Q: The target is the bacterial ribonuclease VapC: MTSRSLLSAPRRPSHSDDRLTPRAVNVLVHAHRRDAPDHPKHRKWLEATLGADSAYGVSDLVLSGFLRVVTHPRVFREPTPLESALAFVHEVRDRPNAVEIVPGPRHWEIFTRLCRECGVRGNLVPDAWLAALAVESGCEWVTTDRDFARFPGLRWGHPLQAGLRPS

The starting minibinder is: MVKVELYEDLEEATYRFDIYDEDTGEEVIVRAFKSDEFNTFFYTVDRDGKYMYASYNIKNDDDIVEEFLDYLLDKLFN

Backbone model:
Amino acid sequence: MTSRSLLSAPRRPSHSDDRLTPRAVNVLVHAHRRDAPDHPKHRKWLEATLGADSAYGVSDLVLSGFLRVVTHPRVFREPTPLESALAFVHEVRDRPNAVEIVPGPRHWEIFTRLCRECGVRGNLVPDAWLAALAVESGCEWVTTDRDFARFPGLRWGHPLQAGLRPS
Amino acid sequence: MVKVELYEDLEEATYRFDIYDEDTGEEVIVRAFKSDEFNTFFYTVDRDGKYMYASYNIKNDDDIVEEFLDYLLDKLFN
Repeated sequence: MTSRSLLSAPRRPSHSDDRLTPRAVNVLVHAHRRDAPDHPKHRKWLEATLGADSAYGVSDLVLSGFLRVVTHPRVFREPTPLESALAFVHEVRDRPNAVEIVPGPRHWEIFTRLCRECGVRGNLVPDAWLAALAVESGCEWVTTDRDFARFPGLRWGHPLQAGLRPS
Repeated sequence: MVKVELYEDLEEATYRFDIYDEDTGEEVIVRAFKSDEFNTFFYTVDRDGKYMYASYNIKNDDDIVEEFLDYLLDKLFN
């Protein structure tokens, strides 16, 4: 078992899986935008993840969400120009140790099981869908959102807290 | 005591909250985008010339703008 994460790695020699985080958009925004809180710490964490020997998971869905947020003219006073945002996405996506996380053959079964078991409806359905990505891939989610603890089989952690693999 | 004016663009799923603190005269402007894909408000705060980004994960099925506003008031003024 190898340790991998989109935005984090365990501190210990480990057999734990890396994580795709449904809130990795937020972490990527912090690592990209200098006007985001704790930007230097997030950027340093990201650089360590990209440069590590271990693999990390990356989702094109999360990267697409990042692009939408940082280029948004109604959210940012000075939105990131598209080419700058794409350059950052390629920095994260195109590393030799990046592993693409996509829905596999069991994702739908896992997703619908999570919906039934947790009574998911309405606005929570997307959360279950994202949680199923992590469950299927065996990854530990890197997120600042403790609400994901509700999903059985999901392992998660905060990018800047103990128990994640930093540089 | 704060007063809040909300401006919505439902087609773009964007929200602006102009929050005025009557006690201090301070104005805080929050600009947000609600992502259905991530069930999250992504937002910026412009406060006394200080500008910052953050996000809020939506927890309920309805009254989500009220939920977000309650969170904002607690975070910014408590």

A: All structures here are computed, and each edit's effect is inferred from those predictions rather than measured.

Q: Binder Asp36 grazes target Pro126, while binder Ser55 touches and hydrogen-bonds to target Asn26. What do D36F and S55H do?

A: Predicted affinity is about the same, so the start remains the best design so far. Both new residues keep the old contacts, which may explain why.

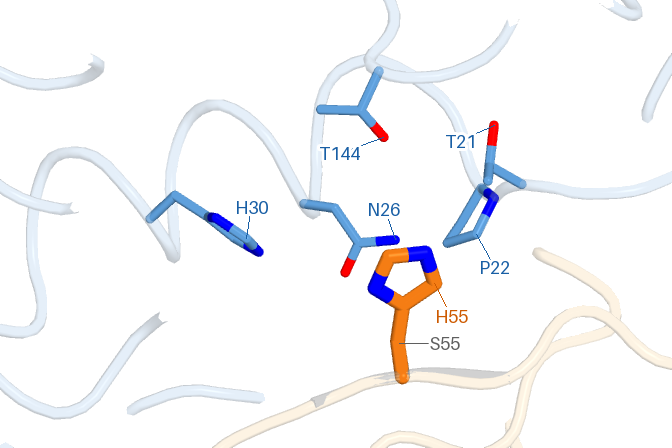
S55H near target Asn26, with the old side chain gray, the new one orange and target residues blue. Throughout, dashed lines are the polar contacts of just the one model drawn; the text counts only contacts that most of the models share.

Q: Binder Asn39 hydrogen-bonds to target Asp127 and the backbone of target Asn123. How does N39K fare?

A: It has lower predicted affinity and is dropped. The binder cannot be placed reliably. Lysine could attract aspartate, but probably cannot reproduce the shorter amide's hydrogen bonds.

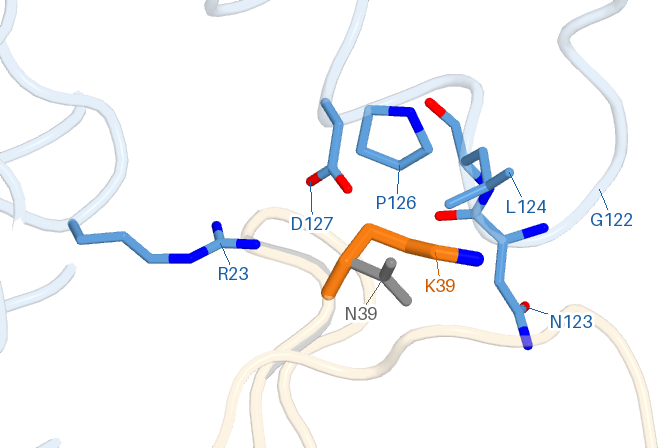
N39K beside target Asn123 and Asp127.

Q: What about E12Y with T40W? Binder Glu12 brushes target Arg74, and binder Thr40 has no consistent partner.

A: Predicted affinity is far lower, with no dependable pose. The bulky rings may crowd the interface or disturb the binder, but neither edit can be blamed alone.

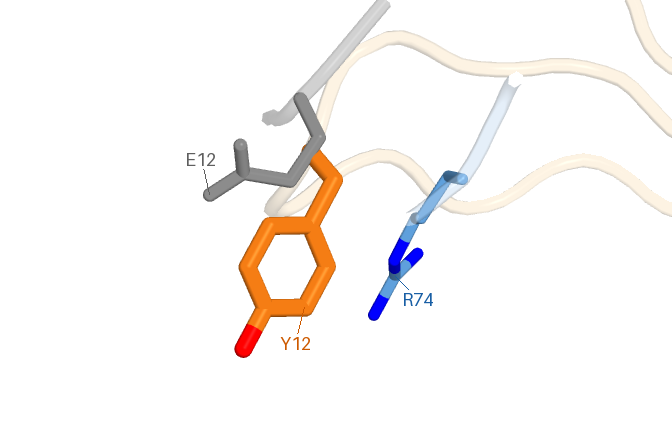
E12Y near target Arg74.

Q: From a binder loop, Phe38 nestles against target Val25, Leu61, Val62, Gly65 and Leu130. What happens with F38K?

A: This variant is far lower in predicted affinity, and its placement is uncertain. That helical patch is hydrophobic, so trading a ring for a charge likely sacrifices packing.

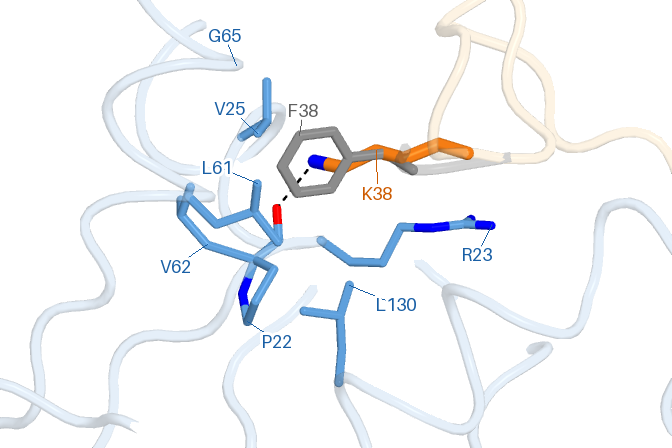
F38K among target Val25, Leu61, Val62 and Leu130.

Q: And F38D at that same patch, with K59R, where binder Lys59 forms a salt bridge with target Asp147?

A: Again predicted affinity is far lower, and no clear pose emerges. The arginine's part is unresolved, but alongside F38K, this suggests the patch suits neither charge.

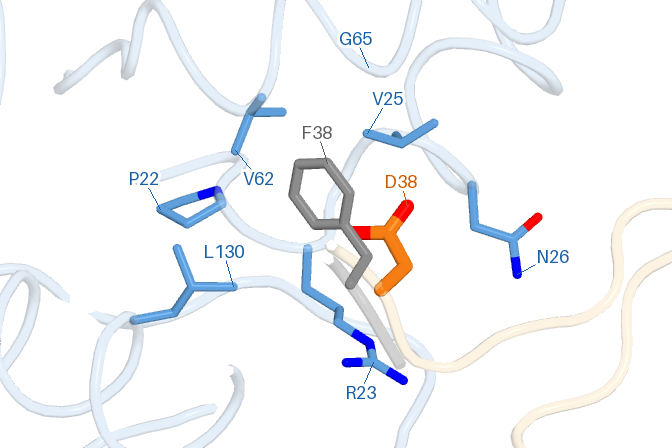
F38D facing target Val25, Val62 and Leu130.

Q: Binder Thr44 lies against target Val75 and Phe76, hydrogen-bonding to the valine's backbone. What if T44I accompanies E12I, at the light contact with target Arg74?

A: Much lower predicted affinity follows, without a trustworthy pose. Isoleucine lacks threonine's hydroxyl, so a lost hydrogen bond is plausible, though E12I may contribute.

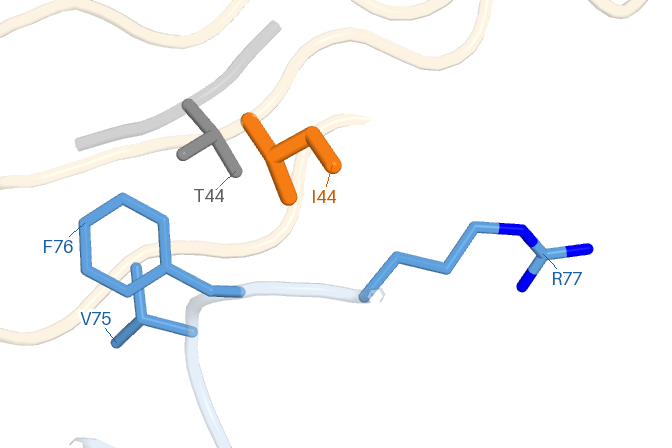
T44I beside target Val75 and Phe76.

Q: Binder Thr14 hydrogen-bonds to target Arg74, which binder Glu12 skims. How do E12R and T14R turn out?

A: They leave predicted affinity far lower, so the start still leads. The new contacts are uncertain, but the added positive charges could repel target Arg74.

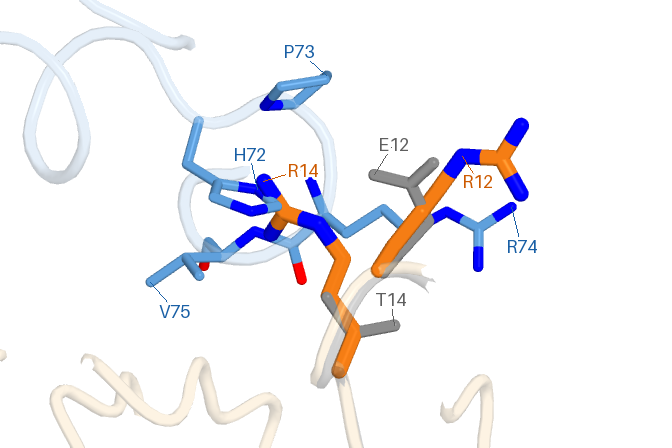
T14R and E12R around target His72 and Arg74.

Q: Binder Tyr51 touches target Asp35, Phe76 and Arg77, and hydrogen-bonds to the target backbone at Val75 and Arg77. Binder Lys75, in the helix, has no regular contact. What comes of Y51Q with K75D?

A: Predicted affinity is higher, making this the best design so far, and both edits carry forward. Binder Gln51 still touches target Phe76 and bonds to target Arg77's backbone. The binder shifts, and its Glu37 gains a salt bridge with target Arg68. That repositioning may help, but neither edit is isolated.

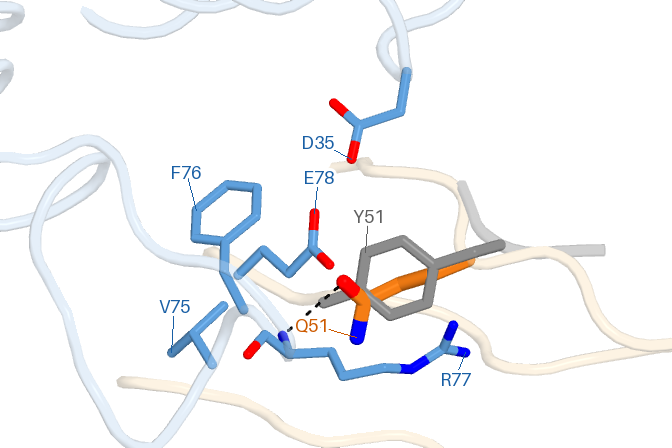
Y51Q near target Asp35, Phe76 and Arg77.

Q: Binder Asp46 makes a salt bridge with target Arg77. What does D46G do?

A: Predicted affinity hardly moves, and aspartate stays. Glycine loses the bridge, while binder Gln51 gains a hydrogen bond to target Asp35. The bridge may be worth little, or its loss may be offset.

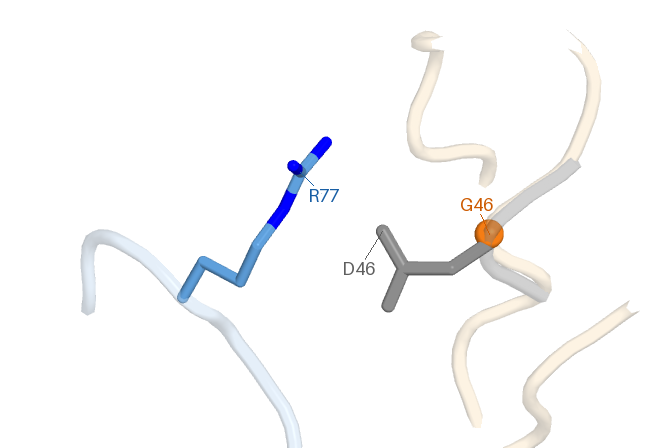
D46G opposite target Arg77.

Q: Binder Lys34 lacks a stable partner, and binder Glu37 pairs with target Arg68. What about K34Y and E37I?

A: Together they give higher predicted affinity and join the best design so far. Binder Tyr34 grazes target Asn123, and binder Ile37 rests against target Leu61. The pose moves, shedding hydrogen bonds to target Asp145 and Asn123. Broader hydrophobic coverage may outweigh those losses and the salt bridge, though the tyrosine could also matter.

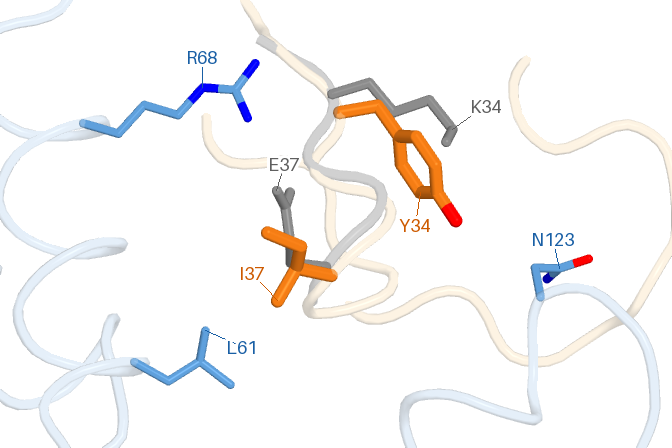
E37I and K34Y with target Leu61, Arg68 and Asn123.

Q: Binder Ser55 still hydrogen-bonds to target Asn26. How does S55K compare?

A: Its predicted affinity is far lower. Lysine touches target Asn26 without bonding to it. The earlier histidine kept that bond and was tolerated, suggesting that the missing bond or added charge matters more than size alone.

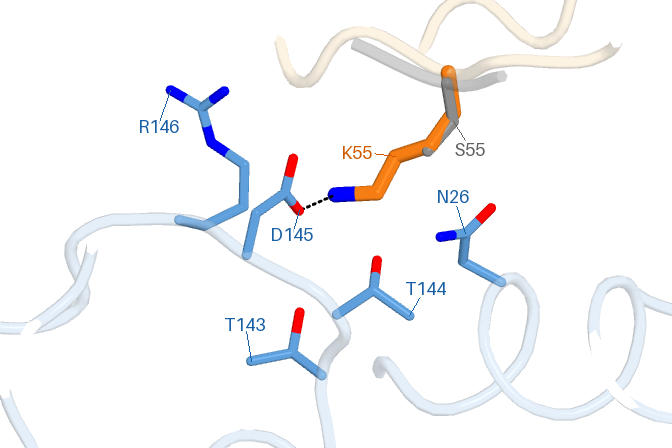
S55K near target Asn26 and Asp145.

Q: On a binder strand, Phe33 leans against target Arg68 and His72. What follows from F33L?

A: Predicted affinity comes out higher, so the edit enters the best design so far. Leucine keeps both contacts and also reaches target Val69, while the backbone of binder Glu12 gains a hydrogen bond to target Arg68. A smaller, branched side chain seems to fit this surface more closely.

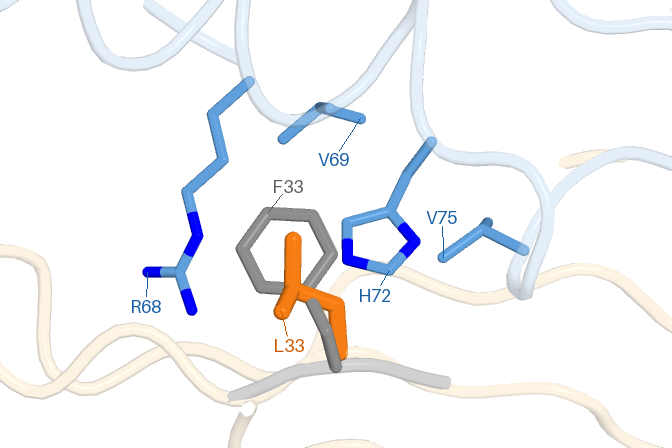
F33L against target Arg68, Val69 and His72.

Q: Binder Asn39 bonds to target Asn123 and Asp127, and binder Lys59 now just brushes target Leu124. What about N39G with K59Y?

A: The pair has lower predicted affinity and is set aside. Neither new residue holds a contact, and the shifted binder loses the salt bridge from its Asp61 to target Arg121. As with N39K, the missing amide is a likely cause, though K59Y may share responsibility.

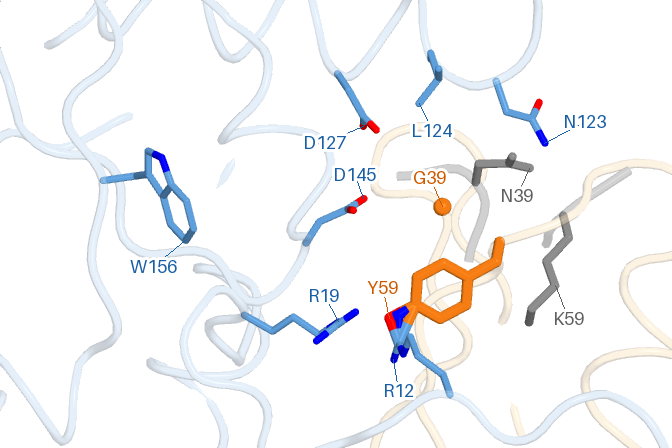
K59Y and N39G with target Asn123, Leu124 and Asp127.

Q: Binder Phe17 has no lasting target contact, whereas binder Phe38 covers the hydrophobic patch. How do F17Y and F38V fare?

A: Predicted affinity ends up far lower. Binder Tyr17 remains unengaged, while binder Val38 leaves the patch for target Arg23, and binder Asn39 loses target Asp127. Valine is probably too short to replace the ring, although F17Y could contribute.

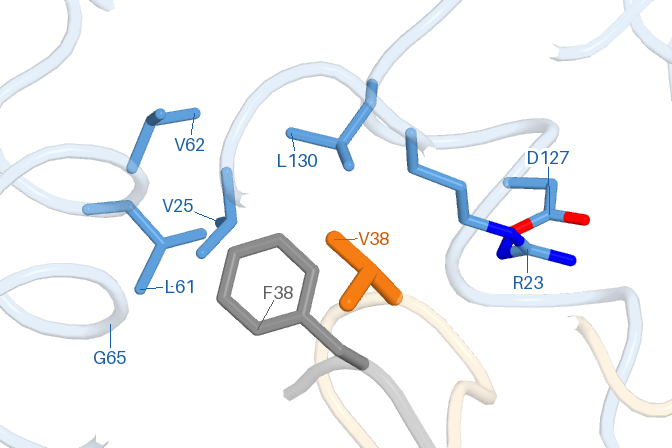
F38V near target Arg23, Val25 and Leu61.

Q: Asp70, in the binder's helix, has no consistent target partner. What does D70E change?

A: Predicted affinity is essentially unchanged, and the edit is not kept. The pose shifts, but glutamate finds no partner either, consistent with a conservative swap outside the interface.

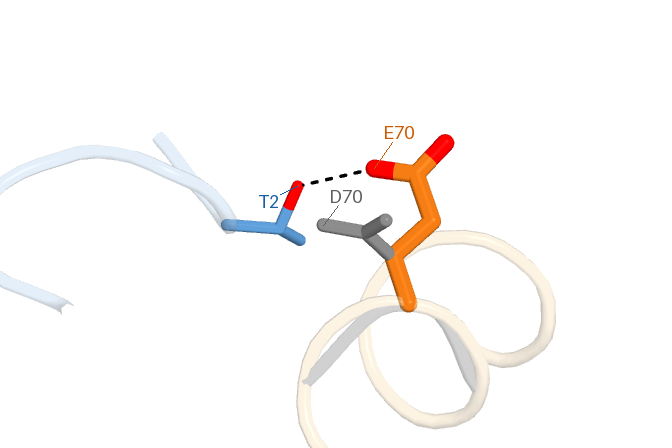
D70E with target Thr2.

Q: Binder Leu33 meets target Arg68, Val69 and His72, and binder Lys59 skims target Leu124. What happens with L33D and K59S?

A: The result is far lower predicted affinity and an uncertain pose. Aspartate likely cannot supply the nonpolar packing of leucine or phenylalanine, though the serine's effect is not separated.

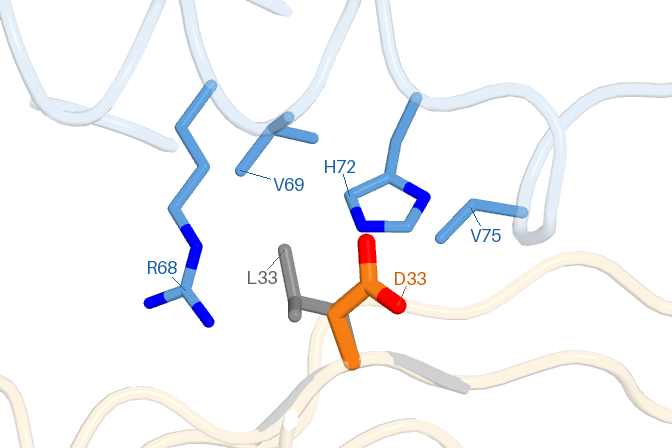
L33D beside target Arg68, Val69 and His72.

Q: Binder Ala32 lightly touches target Arg74 and Val75. Binder Tyr53 hydrogen-bonds to target Asn26 and lies against target Val29, His30, Ala36 and Phe76. What about A32W with Y53H?

A: Predicted affinity is much lower. Binder Trp32 only grazes target Val75. Binder His53 turns toward target Arg33 and Asp35, giving up Asn26, Val29 and His30, and the shifted binder loses contacts with target Arg68 and Arg74. Histidine's shorter reach, tryptophan's bulk or both may be responsible.

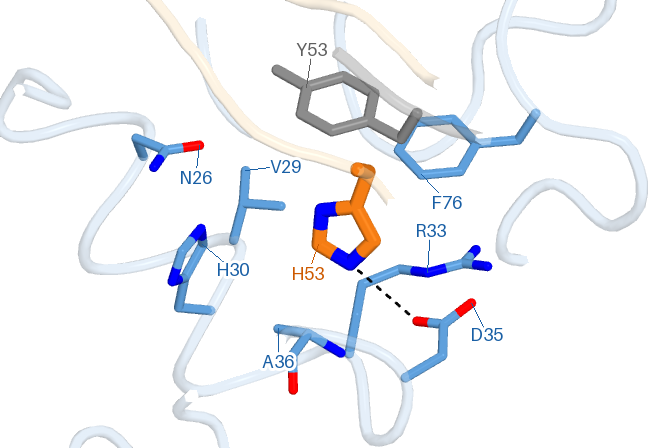
Y53H among target Asn26, Arg33, Asp35 and Phe76.

Q: Which design is best overall?

A: The one carrying F33L, K34Y, E37I, Y51Q and K75D, with far higher predicted affinity than the start: MVKVELYEDLEEATYRFDIYDEDTGEEVIVRALYSDIFNTFFYTVDRDGKQMYASYNIKNDDDIVEEFLDYLLDDLFN

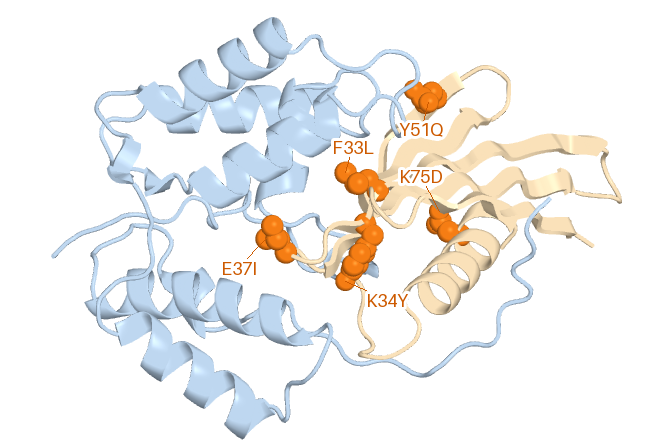
The final complex, with the target pale blue, the binder pale orange and side chains that differ from the start as orange spheres.

Q: What does this target want from a binder?

A: The predictions favor hydrophobic side chains against the target's helices: phenylalanine at binder position 38 for the patch around target Val25 and Leu61, and leucine at binder position 33 for target Val69. Binder Ile37 extends that coverage, though its benefit appears only together with K34Y.

They also favor neutral hydrogen-bonding groups: binder Asn39 for target Asn123 and Asp127, and serine or histidine at binder position 55 for target Asn26. Paired edits give weaker support to binder Tyr53 at target Asn26, binder Thr44 at target Val75 and binder Gln51 at target Arg77.

They disfavor charge or a short side chain at binder position 38, lysine at 39 or 55, and probably aspartate at 33 or added positive charge near target Arg74. Salt bridges from binder positions 37 and 46 appear dispensable.